The target is a carboxypeptidase activation peptide domain-containing protein from Drosophila.

Target sequence: MRFVFVIILLTVQYTASIPNGFQKPTRYDNFPVYKVYITNPEQRNIINSLLNNTNMYNLWHNGQREMHIMVNPKELQNFKRIVKQEGWLIELLIPNVQAYVVV

Starting nanobody, numbered sequentially rather than by an antibody scheme: QVQLVESGGGLVQAGGSLRLSCTASGYVEDFNRMAWYRQAPGKERELVAAIVGSGRINYADSVKGRFTISRDNTKNTVSLQMDSLKPEDTAVYYCNAQHIDLDEVRHDFFWGQGTQVTVSS

Predicted starting complex, target first:
């Protein structure tokens, strides 16, 4: 079962789609989603390396000028260290995915 | 309060060199990024060079191979060595520093007042 993300120009909104079948219960307690502004190819290379760890990082949006990344709270300290060391410009889009997806 | 002070600007003939320096005062916390920007009359401010905490460097294409950015991590000082200067490099050069508050995800940007670089033909 996959979530489909739809980005609307005026707002950044994520639409979860459960098209058919069984969806396993998955908790995202305190999983934030960050917007990372992309200013050079080196930055994208580092982010792609982080995304190889799918238990810790999940890509929610892959744009030319920005990426949206869900970060496991267990990885959050390391993510913030990288942001500081590499001088990335980020925004917090969703503080807690579990609160966002529970309607 | 953070203050960025630039020095080293001036008038130089084409083909010459200048070294700009920028020192942060009143604050000793590490900046995640320090950079040089420039603005020529009638043009938008543009990035010249940046250096981040990891030591990774980014240059504008128009200055690659001619300009060298360096940072003294112990003194919050960033320098720009400018060689093979061209009249097109004439601009006010601004020092920029960025700090992120990791707990609030807040970016703080600090700017110097600028130093004039004039390259005569």
């Amino acid at each position: 079962m996959r979530f489909v993300f739809v980005i609307i120009l005026l707002t950044v909104q994520y639409t979860a789609s459960i098209p058919n079948g069984f969806q396993k219960p998955t908790r995202y307690d305190n999983f934030p989603v960050y917007k990372v502004y992309i200013t050079n190819p080196e930055q994208r290379n580092i982010i792609n390396s982080l995304l190889n760890n799918t238990n810790m990082y999940n890509l929610w949006h892959n744009g030319q000028r920005e990426m949206h990344i869900m970060v496991n709270p267990k990885e959050l300290q390391n993510f913030k260290r990288i942001v500081k060391q590499e001088g990335w410009l980020i925004e917090l889009l969703i503080p807690n995915v579990q609160a966002y997806v529970v309607v | 309060q953070v203050q960025l002070v630039e020095s080293g600007g001036g008038l130089v003939q084409a083909g010459g060199s200048l070294r700009l320096s920028c020192t942060a005062s009143g604050y000793v916390e590490d900046f995640n990024r320090m950079a040089w920007y420039r603005q020529a009359p009638g043009k938008e401010r543009e990035l010249v060079a940046a250096i981040v905490g990891s030591g990774r460097i980014n240059y504008a294409d128009s200055v690659k191979g001619r300009f060298t950015i360096s940072r003294d991590n112990t003194k919050n000082t960033v320098s720009l060595q400018m060689d093979s200067l061209k009249p097109e490099d004439t601009a006010v050069y601004y020092c920029n520093a960025q700090h992120i508050d990791l707990d609030e995800v807040r970016h703080d940007f600090f700017w110097g007042q600028g130093t004039q670089v004039t390259v005569s033909s």

All structures and binding effects described here are computed, not measured.

## Design 1: V52K

Binder V52, in CDR2, packs against target E86. V52K is predicted to lower affinity. The variant has no reliable pose, so its contacts are unknown. Although lysine could in principle pair with glutamate, a long, charged side chain may fit poorly here. The starting nanobody remains the parent.

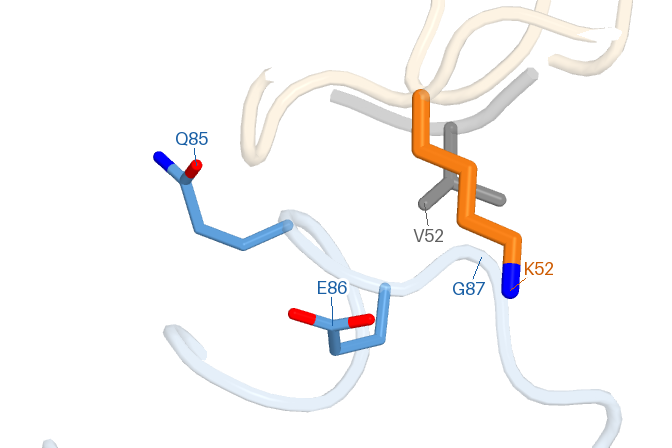
V52K beside target Q85, E86 and G87, with the old side chain in gray, the new one in orange and the target residues in blue. These views use one predicted model apiece and draw its polar contacts as dashes; the text follows the consensus of the predictions, so the two can differ.

## Design 2: H107V

In CDR3, H107 packs against target L89 and hydrogen-bonds to the backbone of target I90. With H107V, the complex is expected to be much less stable. No dependable binding mode emerges. Valine's side chain is shorter and cannot hydrogen-bond, which probably costs an anchor on this target strand. The change is discarded.

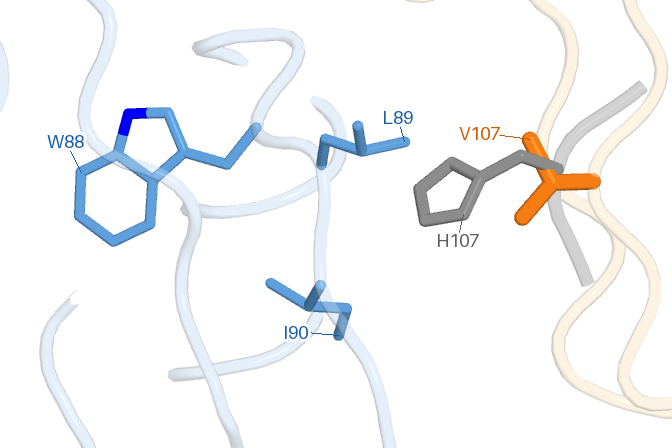
H107V near target W88, L89 and I90, with the variant laid onto the parent's pose.

## Design 3: R33N

Binder R33, in CDR1, only grazes target G87. Predicted affinity for R33N is lower than the parent's. The pose shifts, and N33 hydrogen-bonds to the backbone of target W88. Binder L47, D103 and E104 gain contacts with target L89, Q77 and K80, respectively. However, binder V52 leaves target E86, and binder G53 and S54 lose their backbone hydrogen bonds to target Q85. These CDR2 losses seem to outweigh the gains, and R33 stays.

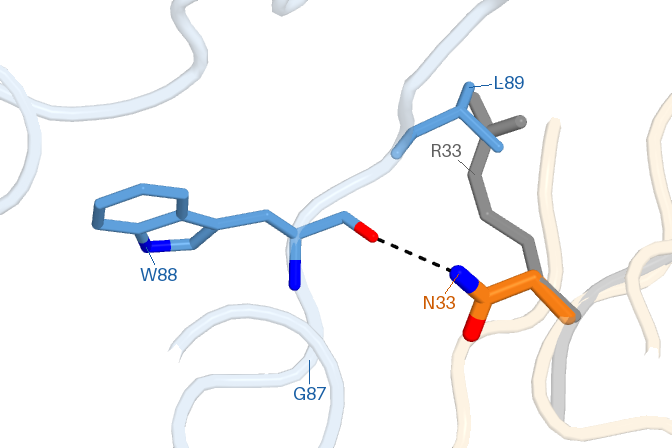
R33N near target G87, W88 and L89, with the parent laid onto the new pose.

## Design 4: V52T

Threonine replaces the CDR2 valine that rests on target E86. The change is predicted to be affinity-lowering, and the binder cannot be placed with confidence. The two residues are similar in shape, so the likely difficulty is a polar hydroxyl where a methyl group sat. The parent is unchanged.

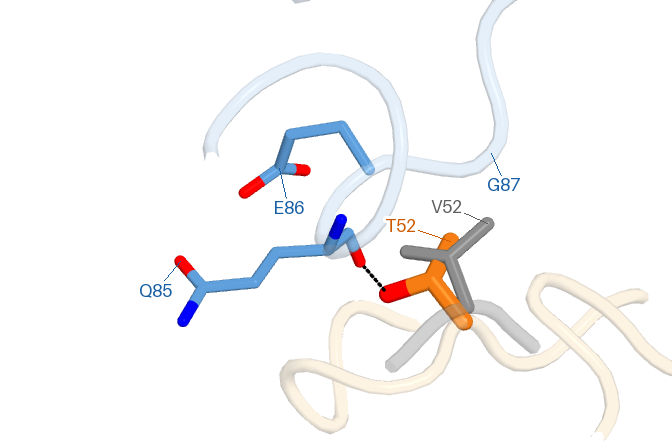
V52T beside target Q85, E86 and G87.

## Design 5: I100E

Binder I100, in CDR3, packs against target I90. If the binder acquires I100E, the modelled complex becomes far less stable. Its geometry is uncertain, but exchanging a hydrophobic partner of isoleucine for a carboxylate would plausibly both weaken packing and bury a charge. I100 is retained.

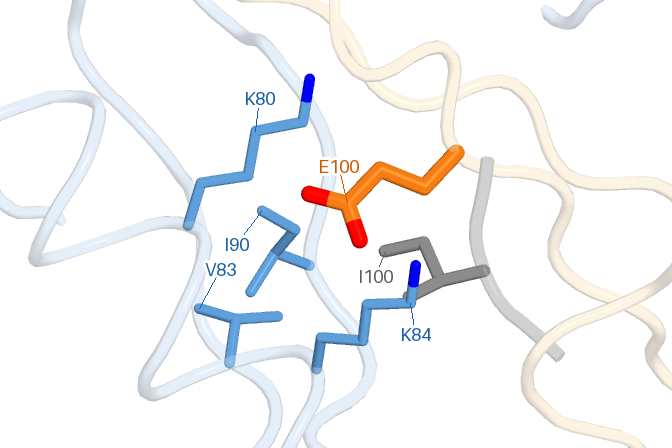
I100E with target K80, V83, K84 and I90.

## Design 6: I100S

The same isoleucine, the partner of target I90, becomes serine. Computed affinity is far below the parent's, again without a trustworthy pose. Serine is uncharged, which suggests that losing the large hydrophobic side chain is damaging in itself. The change is dropped.

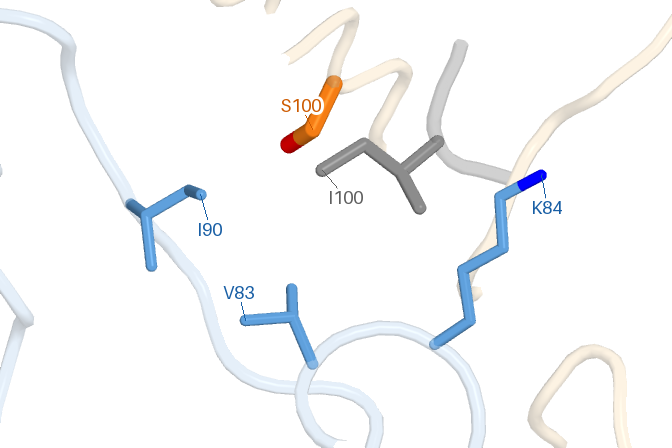
I100S with target V83, K84 and I90.

## Design 7: N32S

In CDR1, N32 packs against target K84. N32S is predicted to enhance affinity. S32 touches the same lysine, so the contacts do not explain the gain, though a smaller polar residue may sit more easily there. This design becomes the parent.

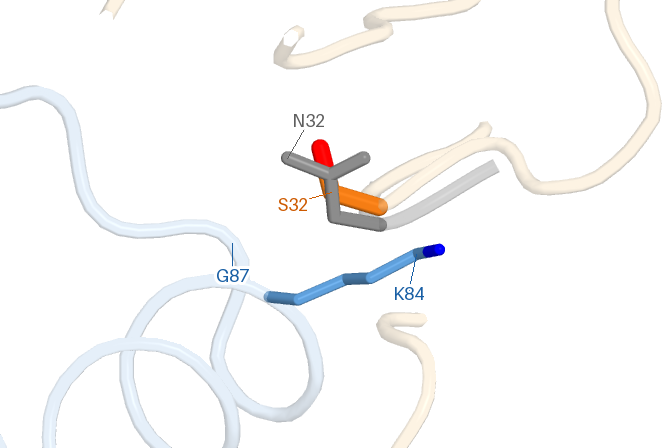
N32S beside target K84 and G87.

## Design 8: H107V

H107V is now made in the parent carrying N32S, where the histidine still packs on target L89 and bonds to the target I90 backbone. The predicted complex is much less stable, and no pose is well supported. The need for the histidine's contacts apparently persists in this background, and H107 stays.

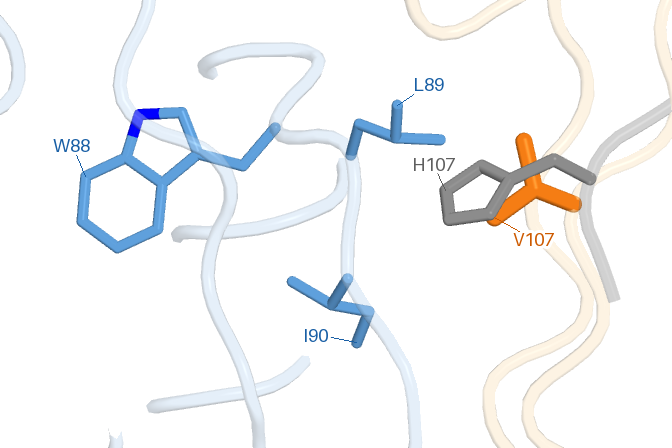
H107V near target W88, L89 and I90.

## Design 9: H107W

Tryptophan replaces the histidine that contacts target L89 and the target I90 backbone. Affinity is predicted to fall. W107 packs on target L89 and I90, but its hydrogen bond goes to the backbone of target W88. Binder I100 trades target I90 for G87, while binder V105 and F109 lose their packing on target E91 and L89, respectively. The larger ring appears to preserve hydrogen bonding at the expense of its neighbors' fit. It is not adopted.

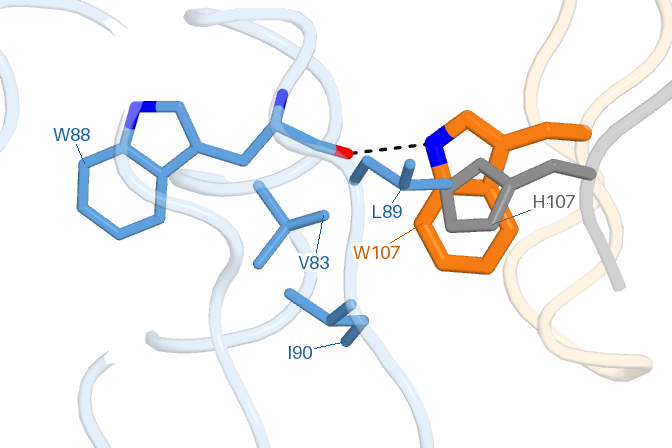
H107W with target V83, W88, L89 and I90.

## Design 10: Q98N

Binder Q98, in CDR3, lightly brushes target G87, W88 and L89. Q98N is computed to be affinity-enhancing. N98 has no persistent contact with the target, so no new interaction accounts for the gain. The shorter amide may relieve crowding or favor the bound shape of the loop. Q98N joins N32S in the parent.

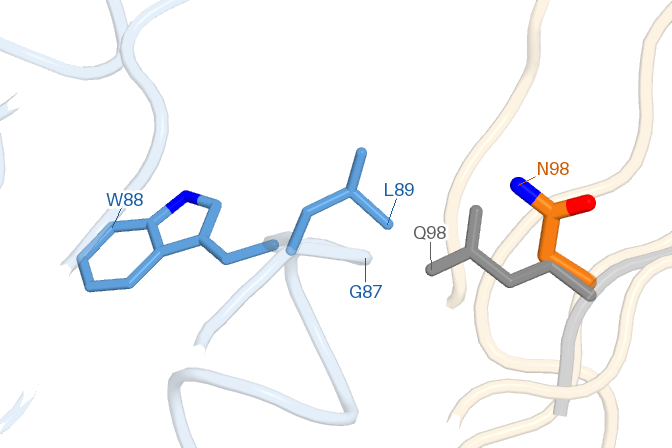
Q98N near target G87, W88 and L89.

## Design 11: S54Q

In CDR2, S54 packs against target Q85, hydrogen-bonds to it through the backbone, and also hydrogen-bonds to target E86. With S54Q, the complex is expected to be far less stable. The binding mode is unresolved. Glutamine can form hydrogen bonds but is probably too long to reproduce serine's close approach. The parent keeps S54.

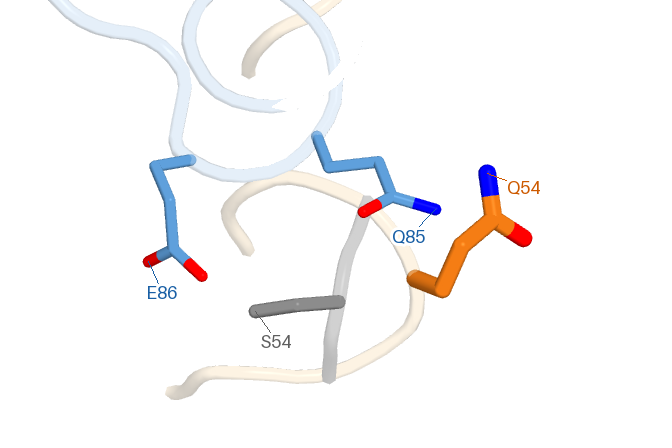
S54Q beside target Q85 and E86.

## Design 12: E29Q

Binder E29, in CDR1, makes no lasting target contact in this parent. Predicted affinity with E29Q is about the same. Q29 also lacks a stable contact, suggesting that the charge here matters little. The change is not carried forward.

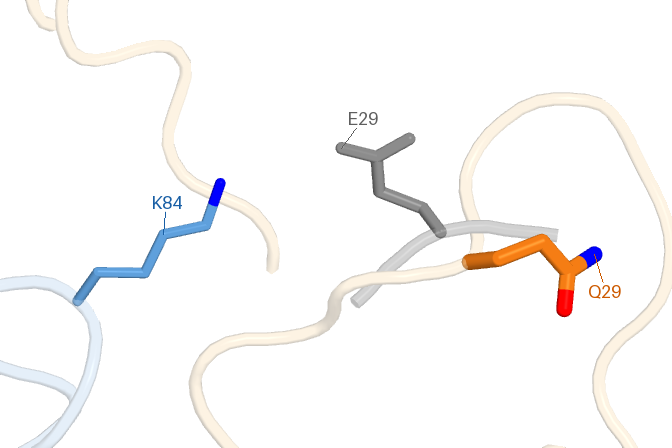
E29Q and target K84.

## Design 13: S54R

Arginine replaces the CDR2 serine that bonds to target Q85 and E86. The variant is predicted to lower affinity sharply and yields no reliable pose. Any attraction to target E86 seems unable to offset the added bulk. The change is rejected.

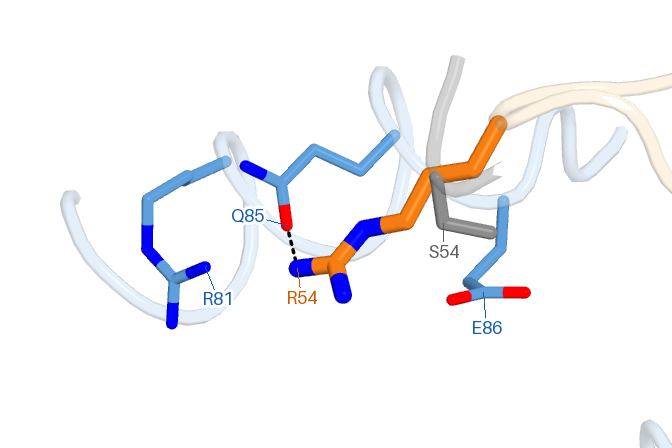
S54R with target R81, Q85 and E86.

## Design 14: S54Y

The same serine, bonded to target Q85 and E86, becomes tyrosine. The modelled complex is much less stable, and its arrangement is uncertain. Tyrosine retains a hydroxyl but holds it far from the backbone. Together with the glutamine and arginine variants, this points to a size limit, and S54 remains.

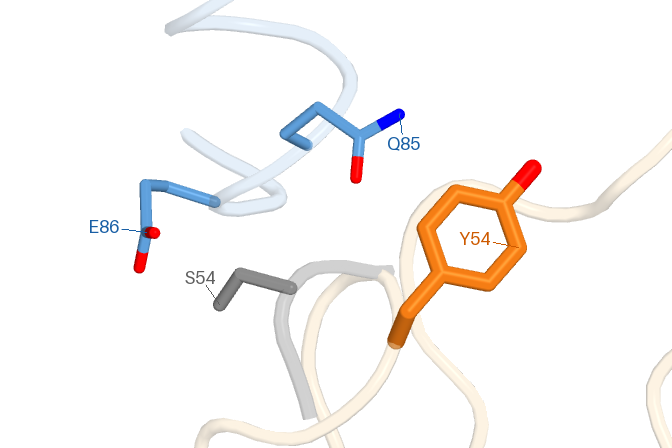
S54Y beside target Q85 and E86, with the variant laid onto the parent's pose.

## Design 15: V52L

Leucine replaces the CDR2 valine that packs on target E86. Computed affinity is lower than the parent's. L52 still packs on that glutamate, so the contacts offer no clear cause, but the extra carbon may crowd the neighboring CDR2 hydrogen bonds. V52 is kept.

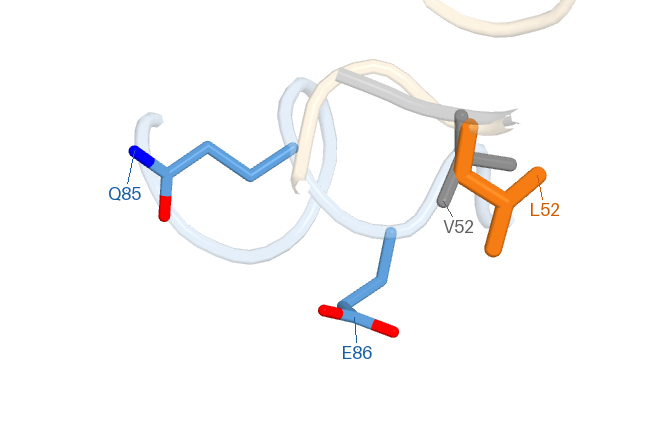
V52L beside target Q85 and E86, with the parent laid onto the new pose.

## Design 16: G53L

Binder G53, in CDR2, forms a backbone-to-backbone hydrogen bond with target Q85. G53L is predicted to raise affinity. L53 keeps that bond and adds packing against target K84 and Q85. Both have aliphatic stretches beneath their polar tips, and leucine probably covers surface that glycine leaves bare. The parent now carries N32S, G53L and Q98N.

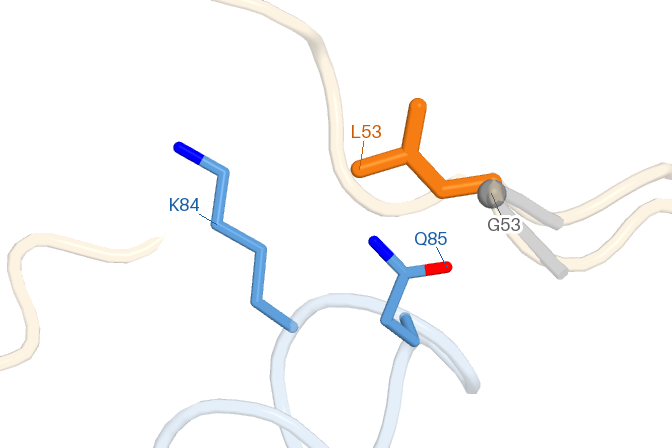
G53L beside target K84 and Q85.

## Design 17: V52A

The valine packing on target E86 is shortened to alanine. The complex is expected to be about as stable as before. A52 still touches target E86. Binder S54 gains a hydrogen bond to the target Q85 backbone and binder R56 gains packing on target E86, while binder L102 loses contact with target V83. These shifts may roughly cancel, and the position seems to accept small nonpolar residues. The parent is unchanged.

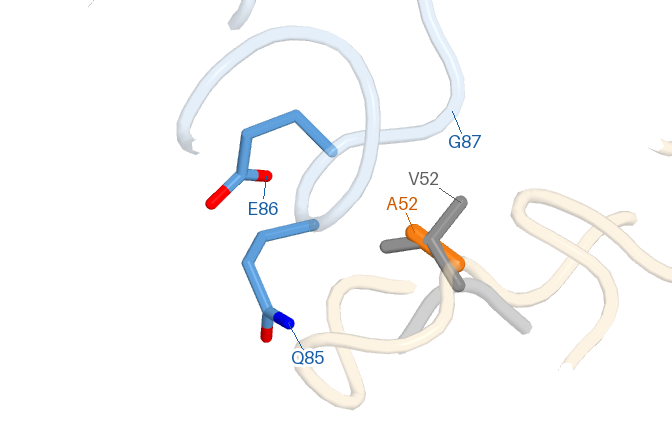
V52A beside target Q85, E86 and G87.

## Design 18: I100A

Alanine replaces the CDR3 isoleucine that packs on target I90. Predicted affinity is far lower. A100 touches target V83 instead, and binder V105 also loses target I90. Binder S32 gains a hydrogen bond to the target K84 backbone, and binder L102 gains packing on target Y34 and F79, apparently without making up the loss. Nonpolar character alone seems insufficient without the reach to cover target I90. The change is discarded.

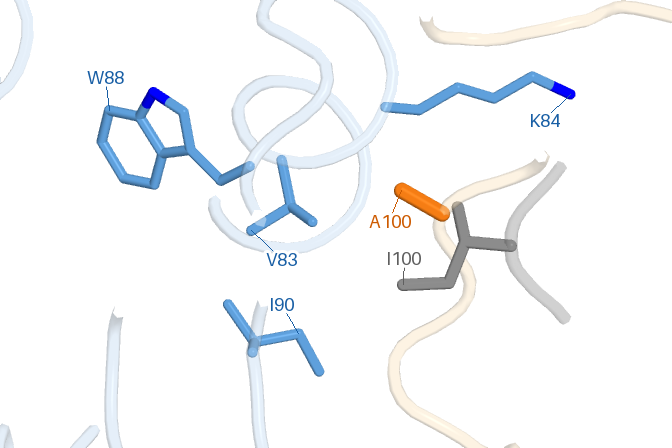
I100A with target V83, K84, W88 and I90.

## Final design

The best design is design 16, which combines N32S, G53L and Q98N. It is predicted to bind far better than the starting nanobody, and its interface is modelled with confidence.

Final sequence: QVQLVESGGGLVQAGGSLRLSCTASGYVEDFSRMAWYRQAPGKERELVAAIVLSGRINYADSVKGRFTISRDNTKNTVSLQMDSLKPEDTAVYYCNANHIDLDEVRHDFFWGQGTQVTVSS

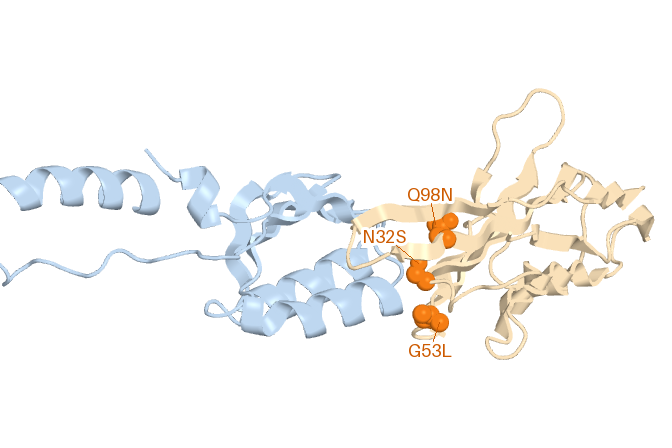
The final complex, with the target in pale blue, the binder in pale orange and the side chains that differ from the start as orange spheres.

## What the predictions favor

The modelled site runs from the helix bearing target K80 to E86 into the strand from target L89 to L92. On the strand, the predictions favor a sizable hydrophobic residue, isoleucine, at binder position 100 to cover target I90. They also favor histidine at binder position 107, which packs on target L89 and bonds to the target I90 backbone. Binder V105 extends the packing across target I90, E91 and L92.

At the helix end, the predictions favor preserving the backbone hydrogen bonds from binder positions 53 and 54 to target Q85. Leucine at 53 adds packing, serine at 54 bonds to target E86, and position 52 suits valine or alanine. The shorter S32 and N98 are preferred in the binder, for reasons the contacts leave open.

Binder L102 packs on target K80, V83 and K84, and salt bridges link binder R56 to target E42 and E86 and binder D103 to target K80, though none of these positions is varied here. Binder E29 pairs with target K84 in the final model, but neutralizing it in an earlier parent has little predicted effect.

The predictions disfavor small or charged residues at binder position 100, valine or tryptophan at 107, bulky residues at 54, and larger or polar residues at 52. They also disfavor changes such as R33N that gain new contacts while pulling CDR2 away from target Q85 and E86.